Q: What are the target and the starting design?

A: The target is a bacterial clan AA aspartic protease, possibly just one domain of it: MGLIHGTVQLSNPTRPELQGMEVSALADSGAVHLCIPEHIAIQLQLRELEQREVILADGRRRTVPYMGPIEVSFANRRCFTGAMVLGNEVLLGAIPMEDMDLVLRPQLQSITVNPESPNIPVSLAK

The starting design is a 94-residue minibinder: NRIREEDIMRFGVPRRIARRMARYANRELIRRFRRGERYFKVSVVYRDKDGNYNLWVAVYHRVDGEDRAFLFTFRYFVRTGRVEVIEVHEVPLR

A model of the two together, with the target as the first chain:
């Protein structure tokens, strides 16, 4: 079971004048939320929405910022969501994957848009 | 096209609150986007530190061949049971 990455665009939808970023994101079926490193949250000037408690792998509890809104784009899909600020890489959790209807292709080691999604009208949907 | 209470409940929102938020959001969005084609998509619901529920809805709107997109924030205030539009941002199409 290899690690699967995809290239996504991240931006702050409330600050359209700011330059977005293109980053490699790890598809992580074990995560629920989008996770981003602190430096990305700072660069995009995201707003803190709340603090959330997470349980780390060692069992310790940690409170981390939940920030947003943040826009995530992949291929012809986009979503707006909040991000847990922790760790050193971007993780695509279930919420953004489901919102954009993305699927993992393990044999291709890639992320793709679900080909069976209704796409009409395309410009209105994504 | 409508926001369904189920779309809100999936974020852990009690049915009574989700119903009120969906009803309000549908009424406001349909009123604001009456002409053309429209598509409303629930993005996220989160609770702030005051315990209020905040609903983000992405709105895609096409009128006379022009496409526009917006991100709405609706808030349900737990003290009063009222729902209000808190923010609206037009977002770029990509």
């Amino acid at each position: 079971m290899g690690l699967i990455h995809g290239t996504v665009q991240l931006s702050n939808p409330t600050r359209p004048e700011l330059q977005g970023m293109e980053v490699s994101a790890l598809a992580d079926s074990g995560a629920v939320h989008l996770c981003i490193p602190e430096h990305i949250a700072i660069q995009l000037q995201l707003r803190e929405l709340e603090q959330r408690e997470v349980i780390l792998a060692d069992g310790r509890r940690r409170t981390v910022p939940y920030m947003g809104p943040i826009e995530v784009s992949f291929a012809n899909r986009r979503c707006f969501t909040g991000a847990m600020v922790l760790g050193n890489e971007v993780l695509l959790g279930a919420i953004p994957m489901e919102d954009m209807d993305l699927v993992l292709r393990p044999q291709l080691q890639s992320i793709t848009v679900n080909p069976e999604s209704p796409n009409i009208p395309v410009s209105l949907a994504k | 096209n409508r926001i369904r209470e189920e779309d809100i409940m999936r974020f852990g929102v009690p049915r009574r609150i989700a119903r009120r938020m969906a009803r309000y959001a549908n009424r406001e969005l349909i009123r604001r986007f009456r002409r053309g084609e429209r598509y409303f998509k629930v993005s996220v619901v989160y609770r702030d530190k005051d315990g209020n529920y905040n609903l983000w809805v992405a709105v895609y709107h096409r009128v006379d061949g022009e496409d526009r997109a917006f991100l709405f924030t609706f808030r349900y205030f737990v003290r009063t049971g009222r729902v209000e539009v808190i923010e609206v941002h037009e977002v770029p199409l990509r």

Every structure and binding outcome here is computed rather than measured.

Q: How does the binder sit?

A: It presents a four-stranded sheet to the target. Binder Ser43, Ala58, Leu71 and Val91 gather around target Phe80, while binder Tyr46 and Trp56 rest against target Leu49. Its Lys41 and Glu87 form salt bridges with target Asp99 and Arg47, respectively.

Q: What does K41N do to the predicted strength of the complex?

A: It weakens it. Binder Lys41, on the first strand, pairs with the charge of target Asp99 and hydrogen-bonds to its backbone. Asparagine keeps a hydrogen bond but cannot form the salt bridge, which probably explains the loss.

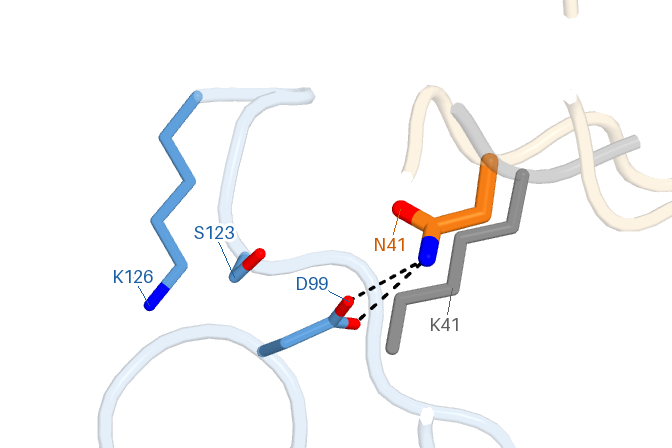
K41N near target Asp99, with the old side chain in gray, the new one in orange and target residues in blue. Each close-up shows one of several predicted models, with close polar atoms joined by dashes; a bond that most other predictions lack is treated as absent in the text.

Q: Is the E37D variant predicted to bind more tightly than the parent sequence?

A: No, binding is essentially unchanged. First-strand Glu37 lies against target Leu124, which the shorter aspartate only grazes. That contact seems to contribute little.

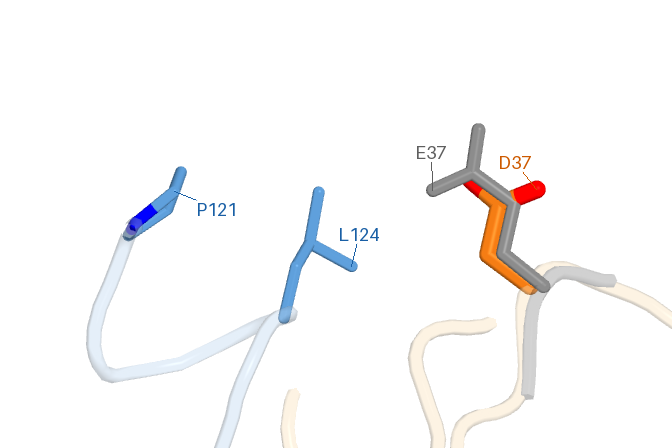
E37D beside target Pro121 and Leu124.

Q: What happens to predicted binding with D67L?

A: It improves. Asp67, on the third strand, has no stable target contact, whereas leucine settles against target Leu124. Binder Arg62 also gains a hydrogen bond to that residue's backbone, although binder Arg94 loses its bonds to target Ser11 and Glu71. A hydrocarbon side chain plausibly suits this nonpolar neighbor better than a charge does. D67L joins the parent sequence.

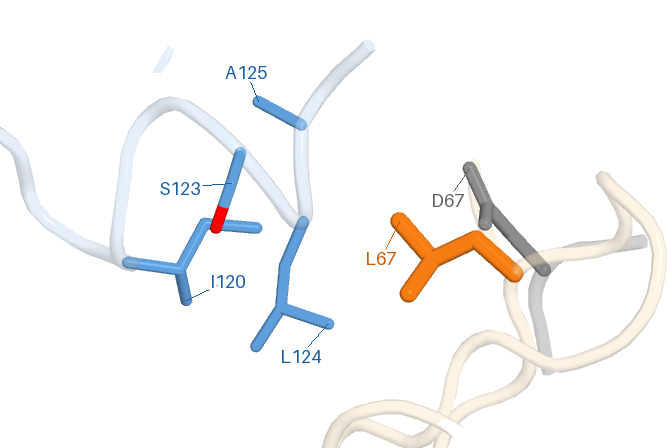
D67L with target Ile120, Ser123, Leu124 and Ala125.

Q: Is the effect of R38Y/L71M on predicted affinity positive, negative or null?

A: Strongly negative. On the first strand, Arg38 only brushes target Leu124, and tyrosine makes no lasting contact. On the third, methionine touches target Pro69 and Phe80 just as Leu71 does. These contacts don't explain so large a drop, and neither mutation can be singled out.

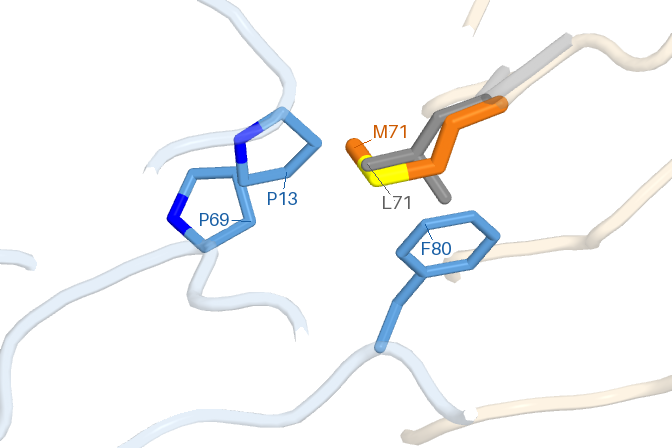
L71M with target Pro13, Pro69 and Phe80.

Q: Is binding predicted to be lost with E87Q?

A: It declines. Glu87, on the binder's fourth strand, forms a salt bridge with target Arg47. Glutamine is similar in size but neutral, and hardly reaches the arginine, so the negative charge appears to be what matters.

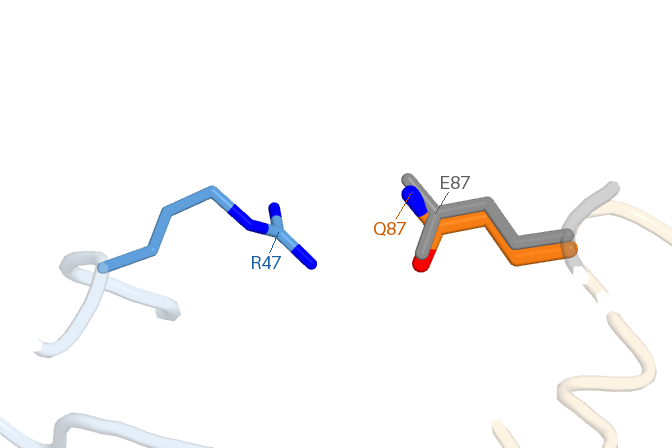
E87Q opposite target Arg47.

Q: Is predicted binding enhanced by Y46F?

A: No, it is essentially unaltered. Phenylalanine rests on target Leu49 and Tyr66 just as first-strand Tyr46 does, suggesting that the hydroxyl is dispensable.

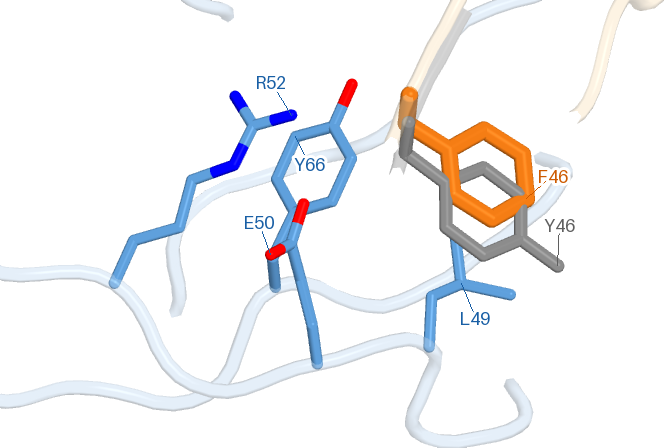
Y46F among target Leu49, Glu50, Arg52 and Tyr66.

Q: What does V44F do to the modelled strength of the complex?

A: Nothing notable. First-strand Val44 touches target Thr81, and phenylalanine extends to target Tyr66 and Ile95 as well. There seems to be room for a ring, but the extra contact brings no evident benefit.

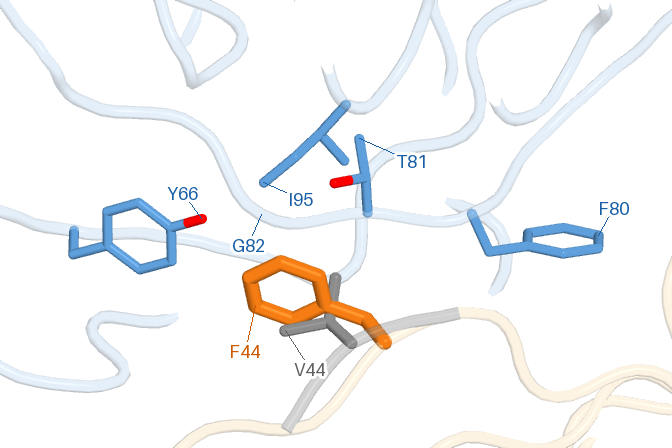
V44F with target Tyr66, Thr81 and Ile95.

Q: Is V44Y/E87H expected to bind more tightly than the parent sequence?

A: No, binding is much weaker. Tyr44 gives up valine's contact with target Thr81 to lie against target Tyr66 and hydrogen-bond to it. His87 loses the salt bridge to target Arg47. That loss echoes E87Q and probably contributes, but the tyrosine's share is unknown.

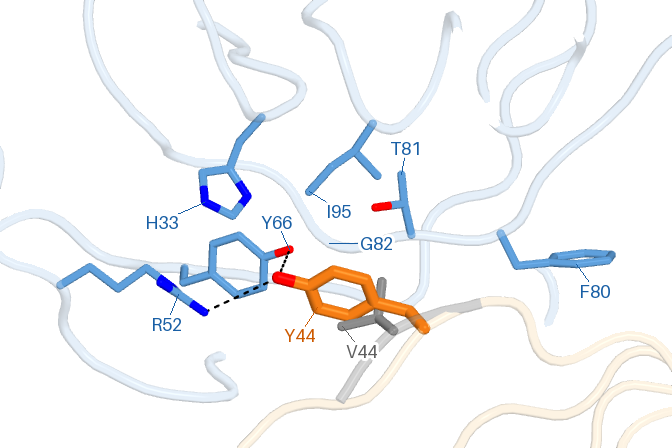
V44Y with target Tyr66, Thr81 and Ile95.

Q: What happens to computed binding if we go with Y46F/V91L?

A: It gets weaker. Phe46 now keeps target Leu49 but not Tyr66. On the fourth strand, Val91 touches target Pro13 and Phe80, while leucine retains only Phe80. Binder Leu71 also slips off target Phe80, and binder Pro92 off target Pro16. Since Y46F alone is neutral, the likelier cause is the larger leucine unsettling this cluster.

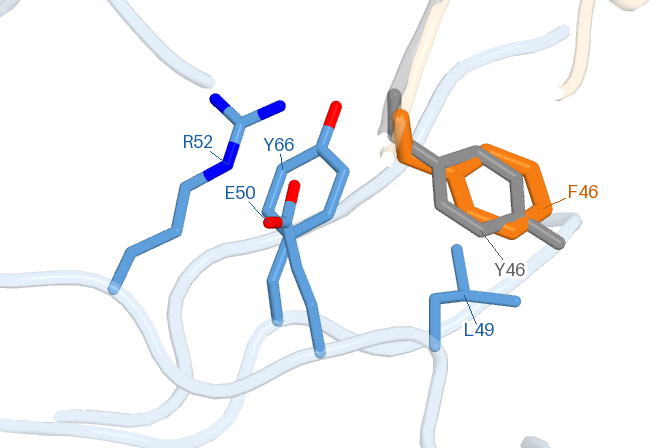
Y46F with target Leu49 and Tyr66.

Q: Is the predicted effect of Y60I positive, negative or null?

A: Negative, by a wide margin. Tyr60, on the second strand, lies against target Ile120. Isoleucine touches target Leu124 instead, and binder Arg62 loses its hydrogen bond to the Leu124 backbone. The long aromatic side chain may fill a space that a short, branched one cannot.

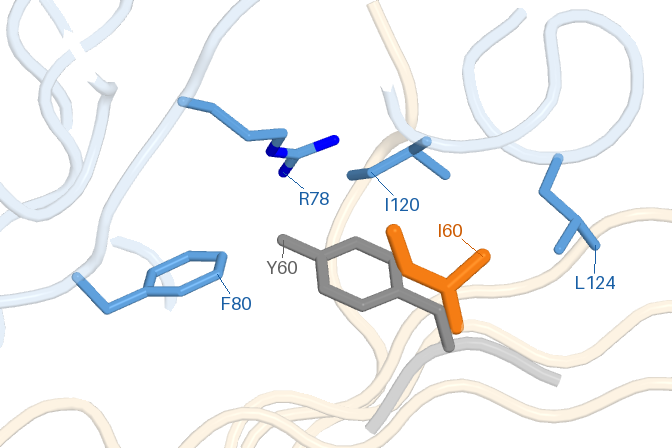
Y60I among target Arg78, Phe80, Ile120 and Leu124.

Q: Is binding lost in the prediction for E37R/L71I?

A: It does decline. Arg37 only skims target Leu124 and Lys126, where glutamate rests on Leu124. Ile71 keeps leucine's contacts with target Pro69 and Phe80 and adds Pro13. A positive charge near Lys126 might be unwelcome, but the paired mutations leave the cause open.

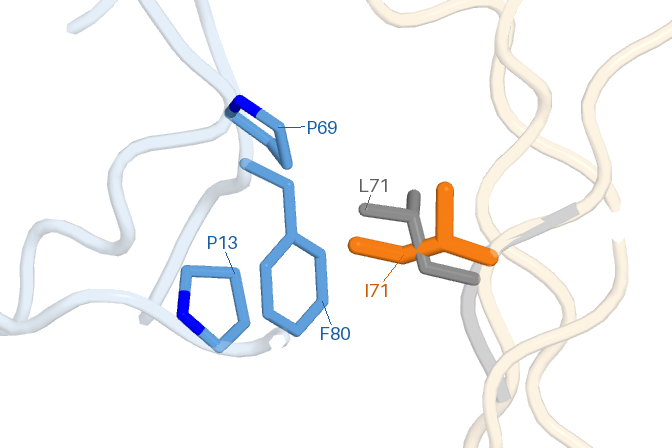
L71I with target Pro13, Pro69 and Phe80.

Q: Does Y46T/L93H enhance predicted binding?

A: No, it stays about level. Thr46 keeps target Tyr66 but loses Leu49. In the binder's terminal loop, His93 hydrogen-bonds to target Arg78, which leucine scarcely contacts. The backbones of binder Val45 and Arg47 gain hydrogen bonds to target Arg52 and Glu50, while the binder's Lys41 salt bridge and Leu67 contact disappear. Gains and losses may cancel.

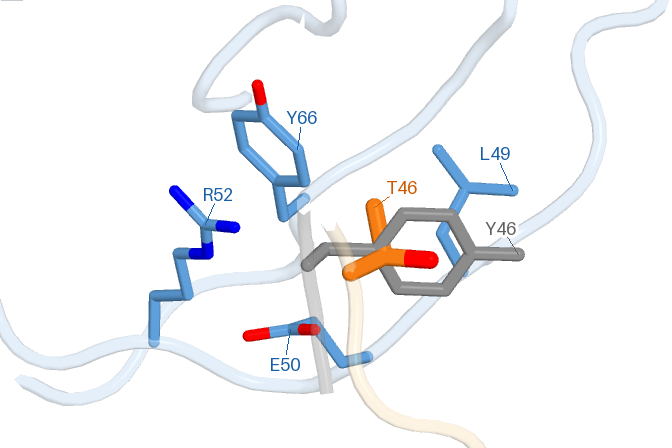
Y46T among target Leu49, Glu50, Arg52 and Tyr66.

Q: What does S43D/Y46H do to the computed strength of the complex?

A: It weakens it. His46 preserves tyrosine's contacts with target Leu49 and Tyr66. First-strand Asp43 touches target Phe80 as serine does, but brings a negative charge close to target Asp99. Repulsion is a reasonable suspect, though the histidine could contribute too.

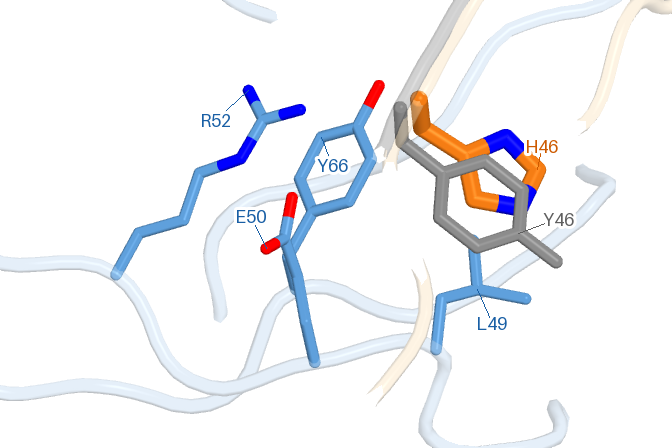
Y46H with target Leu49 and Tyr66.

Q: Does K41E/L93F bind more tightly than the parent sequence in the model?

A: No, binding is weaker. Glu41 loses the salt bridge to target Asp99, and Phe93, like leucine, hardly meets target Arg78. Binder Arg10 picks up a bridge to Asp99, while binder Leu67 leaves target Leu124. The result agrees with K41N in suggesting that position 41 favors a positive charge, although Phe93 is not tested alone.

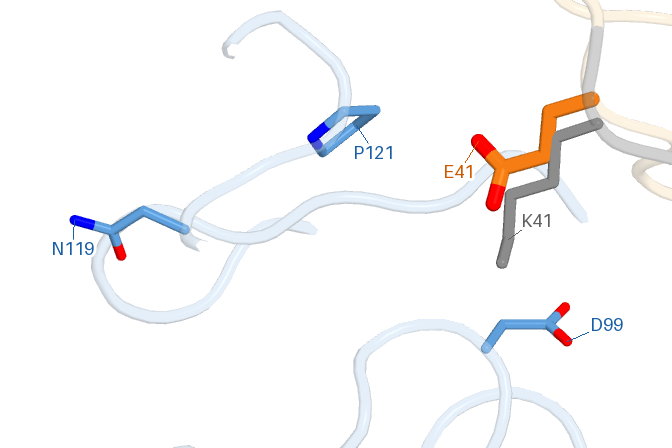
K41E near target Asp99, Asn119 and Pro121.

Q: What happens to predicted binding with Y46M/R62V?

A: It gets much weaker. Methionine maintains the contacts of Tyr46 with target Leu49 and Tyr66. Second-strand Arg62 lies along target Leu124 and Lys126 and hydrogen-bonds to their backbones, whereas valine merely touches Leu124. With no side-chain hydrogen bond to offer, valine is the more likely culprit, though the pair cannot be separated.

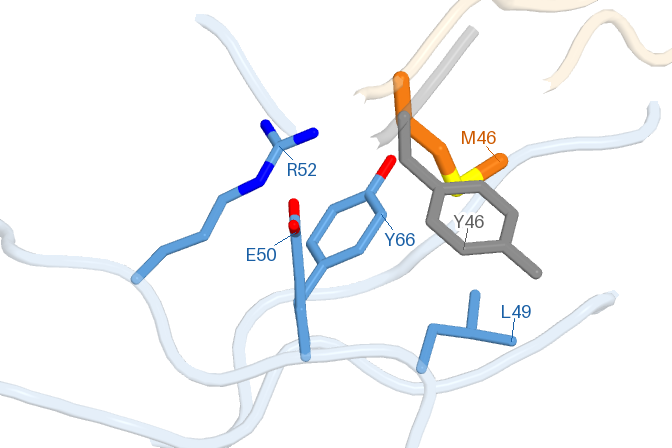
Y46M with target Leu49 and Tyr66.

Q: Is the effect of A69V/T73L on modelled affinity positive, negative or null?

A: Positive. Both positions are on the third strand, where neither Ala69 nor Thr73 has a stable target contact. Valine reaches target Phe80, while Leu73 still makes none. The first strand also engages further, with binder Val44 meeting target Pro69, Tyr46 meeting target Glu50, and the Val45 backbone bonding to target Arg52. Binder Trp56 leaves target Leu49, and binder Arg10 loses its bridge to target Glu98.

Fuller nonpolar packing around Phe80 is an appealing explanation, but Leu73 could help indirectly. Both mutations join D67L in the parent sequence.

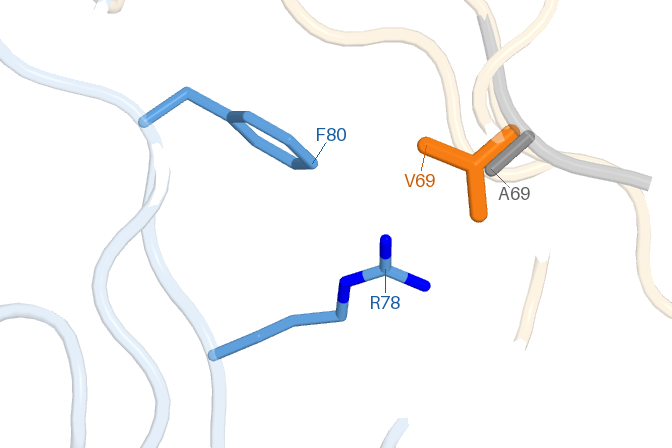
A69V beside target Arg78 and Phe80.

Q: Is predicted binding lost with Y39F/L71I?

A: No, it is preserved. On the first strand, phenylalanine covers target Ile120, Pro121 and Leu124 as Tyr39 does. Ile71 keeps target Pro13 and Phe80 but loses Pro69. Both swaps conserve nonpolar surface, which may be why they are tolerated together.

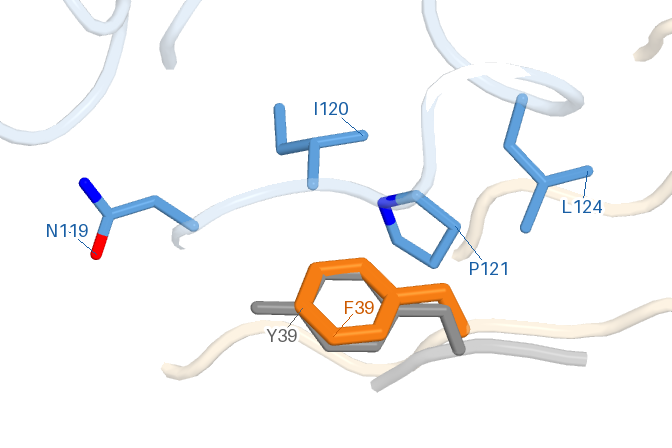
Y39F with target Ile120, Pro121 and Leu124.

Q: Is binding expected to be enhanced by R47Q/V69P?

A: No, it is essentially unaltered. Binder Arg47, on the first strand, bonds to target Glu50 through its backbone, which glutamine can do equally well. Proline takes over valine's contact with target Phe80, so both interactions survive.

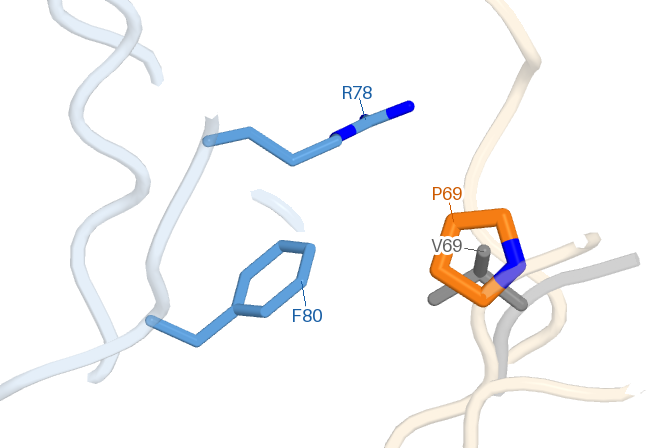
V69P beside target Arg78 and Phe80.

Q: What does Y39M do to the predicted strength of the complex?

A: Nothing notable. Methionine gives up the ring's packing against target Ile120, Pro121 and Leu124, only brushing the last. Binder Tyr60 gains contact with target Phe80, and binder Arg94 a hydrogen bond to target Ser11. Either these compensate or the ring contributes little.

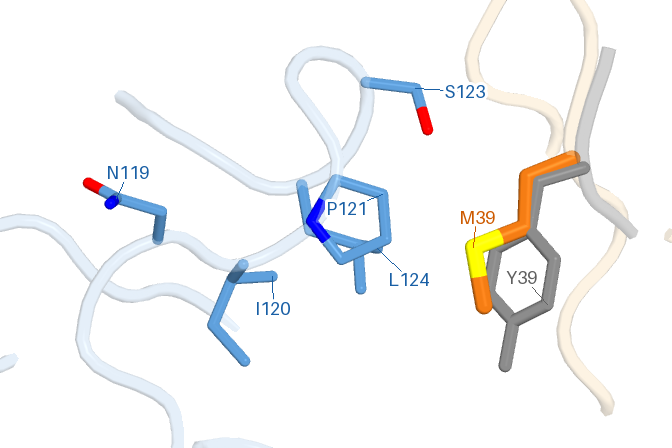
Y39M with target Ile120, Pro121 and Leu124.

Q: Which design comes out best overall?

A: The one carrying D67L/A69V/T73L, which has a confidently modelled interface and is predicted to bind better than the start: NRIREEDIMRFGVPRRIARRMARYANRELIRRFRRGERYFKVSVVYRDKDGNYNLWVAVYHRVDGELRVFLFLFRYFVRTGRVEVIEVHEVPLR

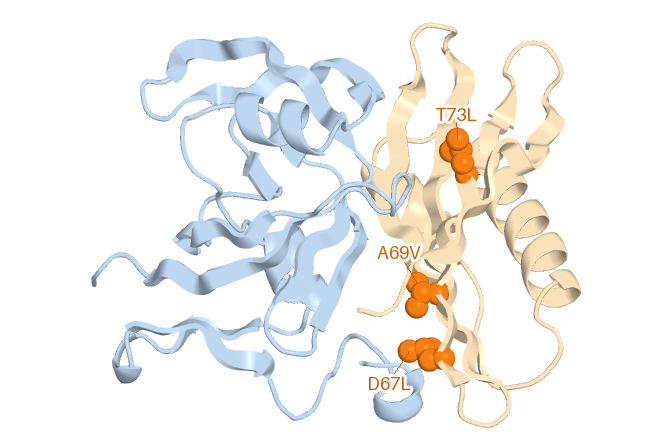
The final complex, with the target in pale blue, the binder in pale orange and side chains that differ from the start as orange spheres.

Q: What does this target want from a binder?

A: The predictions favor a snug, largely nonpolar cluster around target Phe80 and neighboring Pro13 and Pro69, supplied by binder Ala58, Val69, Leu71 and Val91, with Ser43 hydrogen-bonding to the Phe80 backbone. They also favor complementary charges, with binder Lys41 facing target Asp99 and binder Glu87 facing target Arg47.

Near target Ile120 and Leu124, they favor tyrosine at binder position 60, probably arginine at 62 to reach the target backbone, and leucine over aspartate at 67, although that leucine's direct contact does not persist in the final model. Binder positions 45 and 47 contribute through their backbones, while 39, 44 and 46 accept some substitutions without predicted gain.

The changes to avoid are removing either complementary charge and replacing Tyr60 with a short, branched side chain. On the less certain evidence of paired mutations, the predictions also disfavor an acid at 43, valine at 62 and leucine at 91.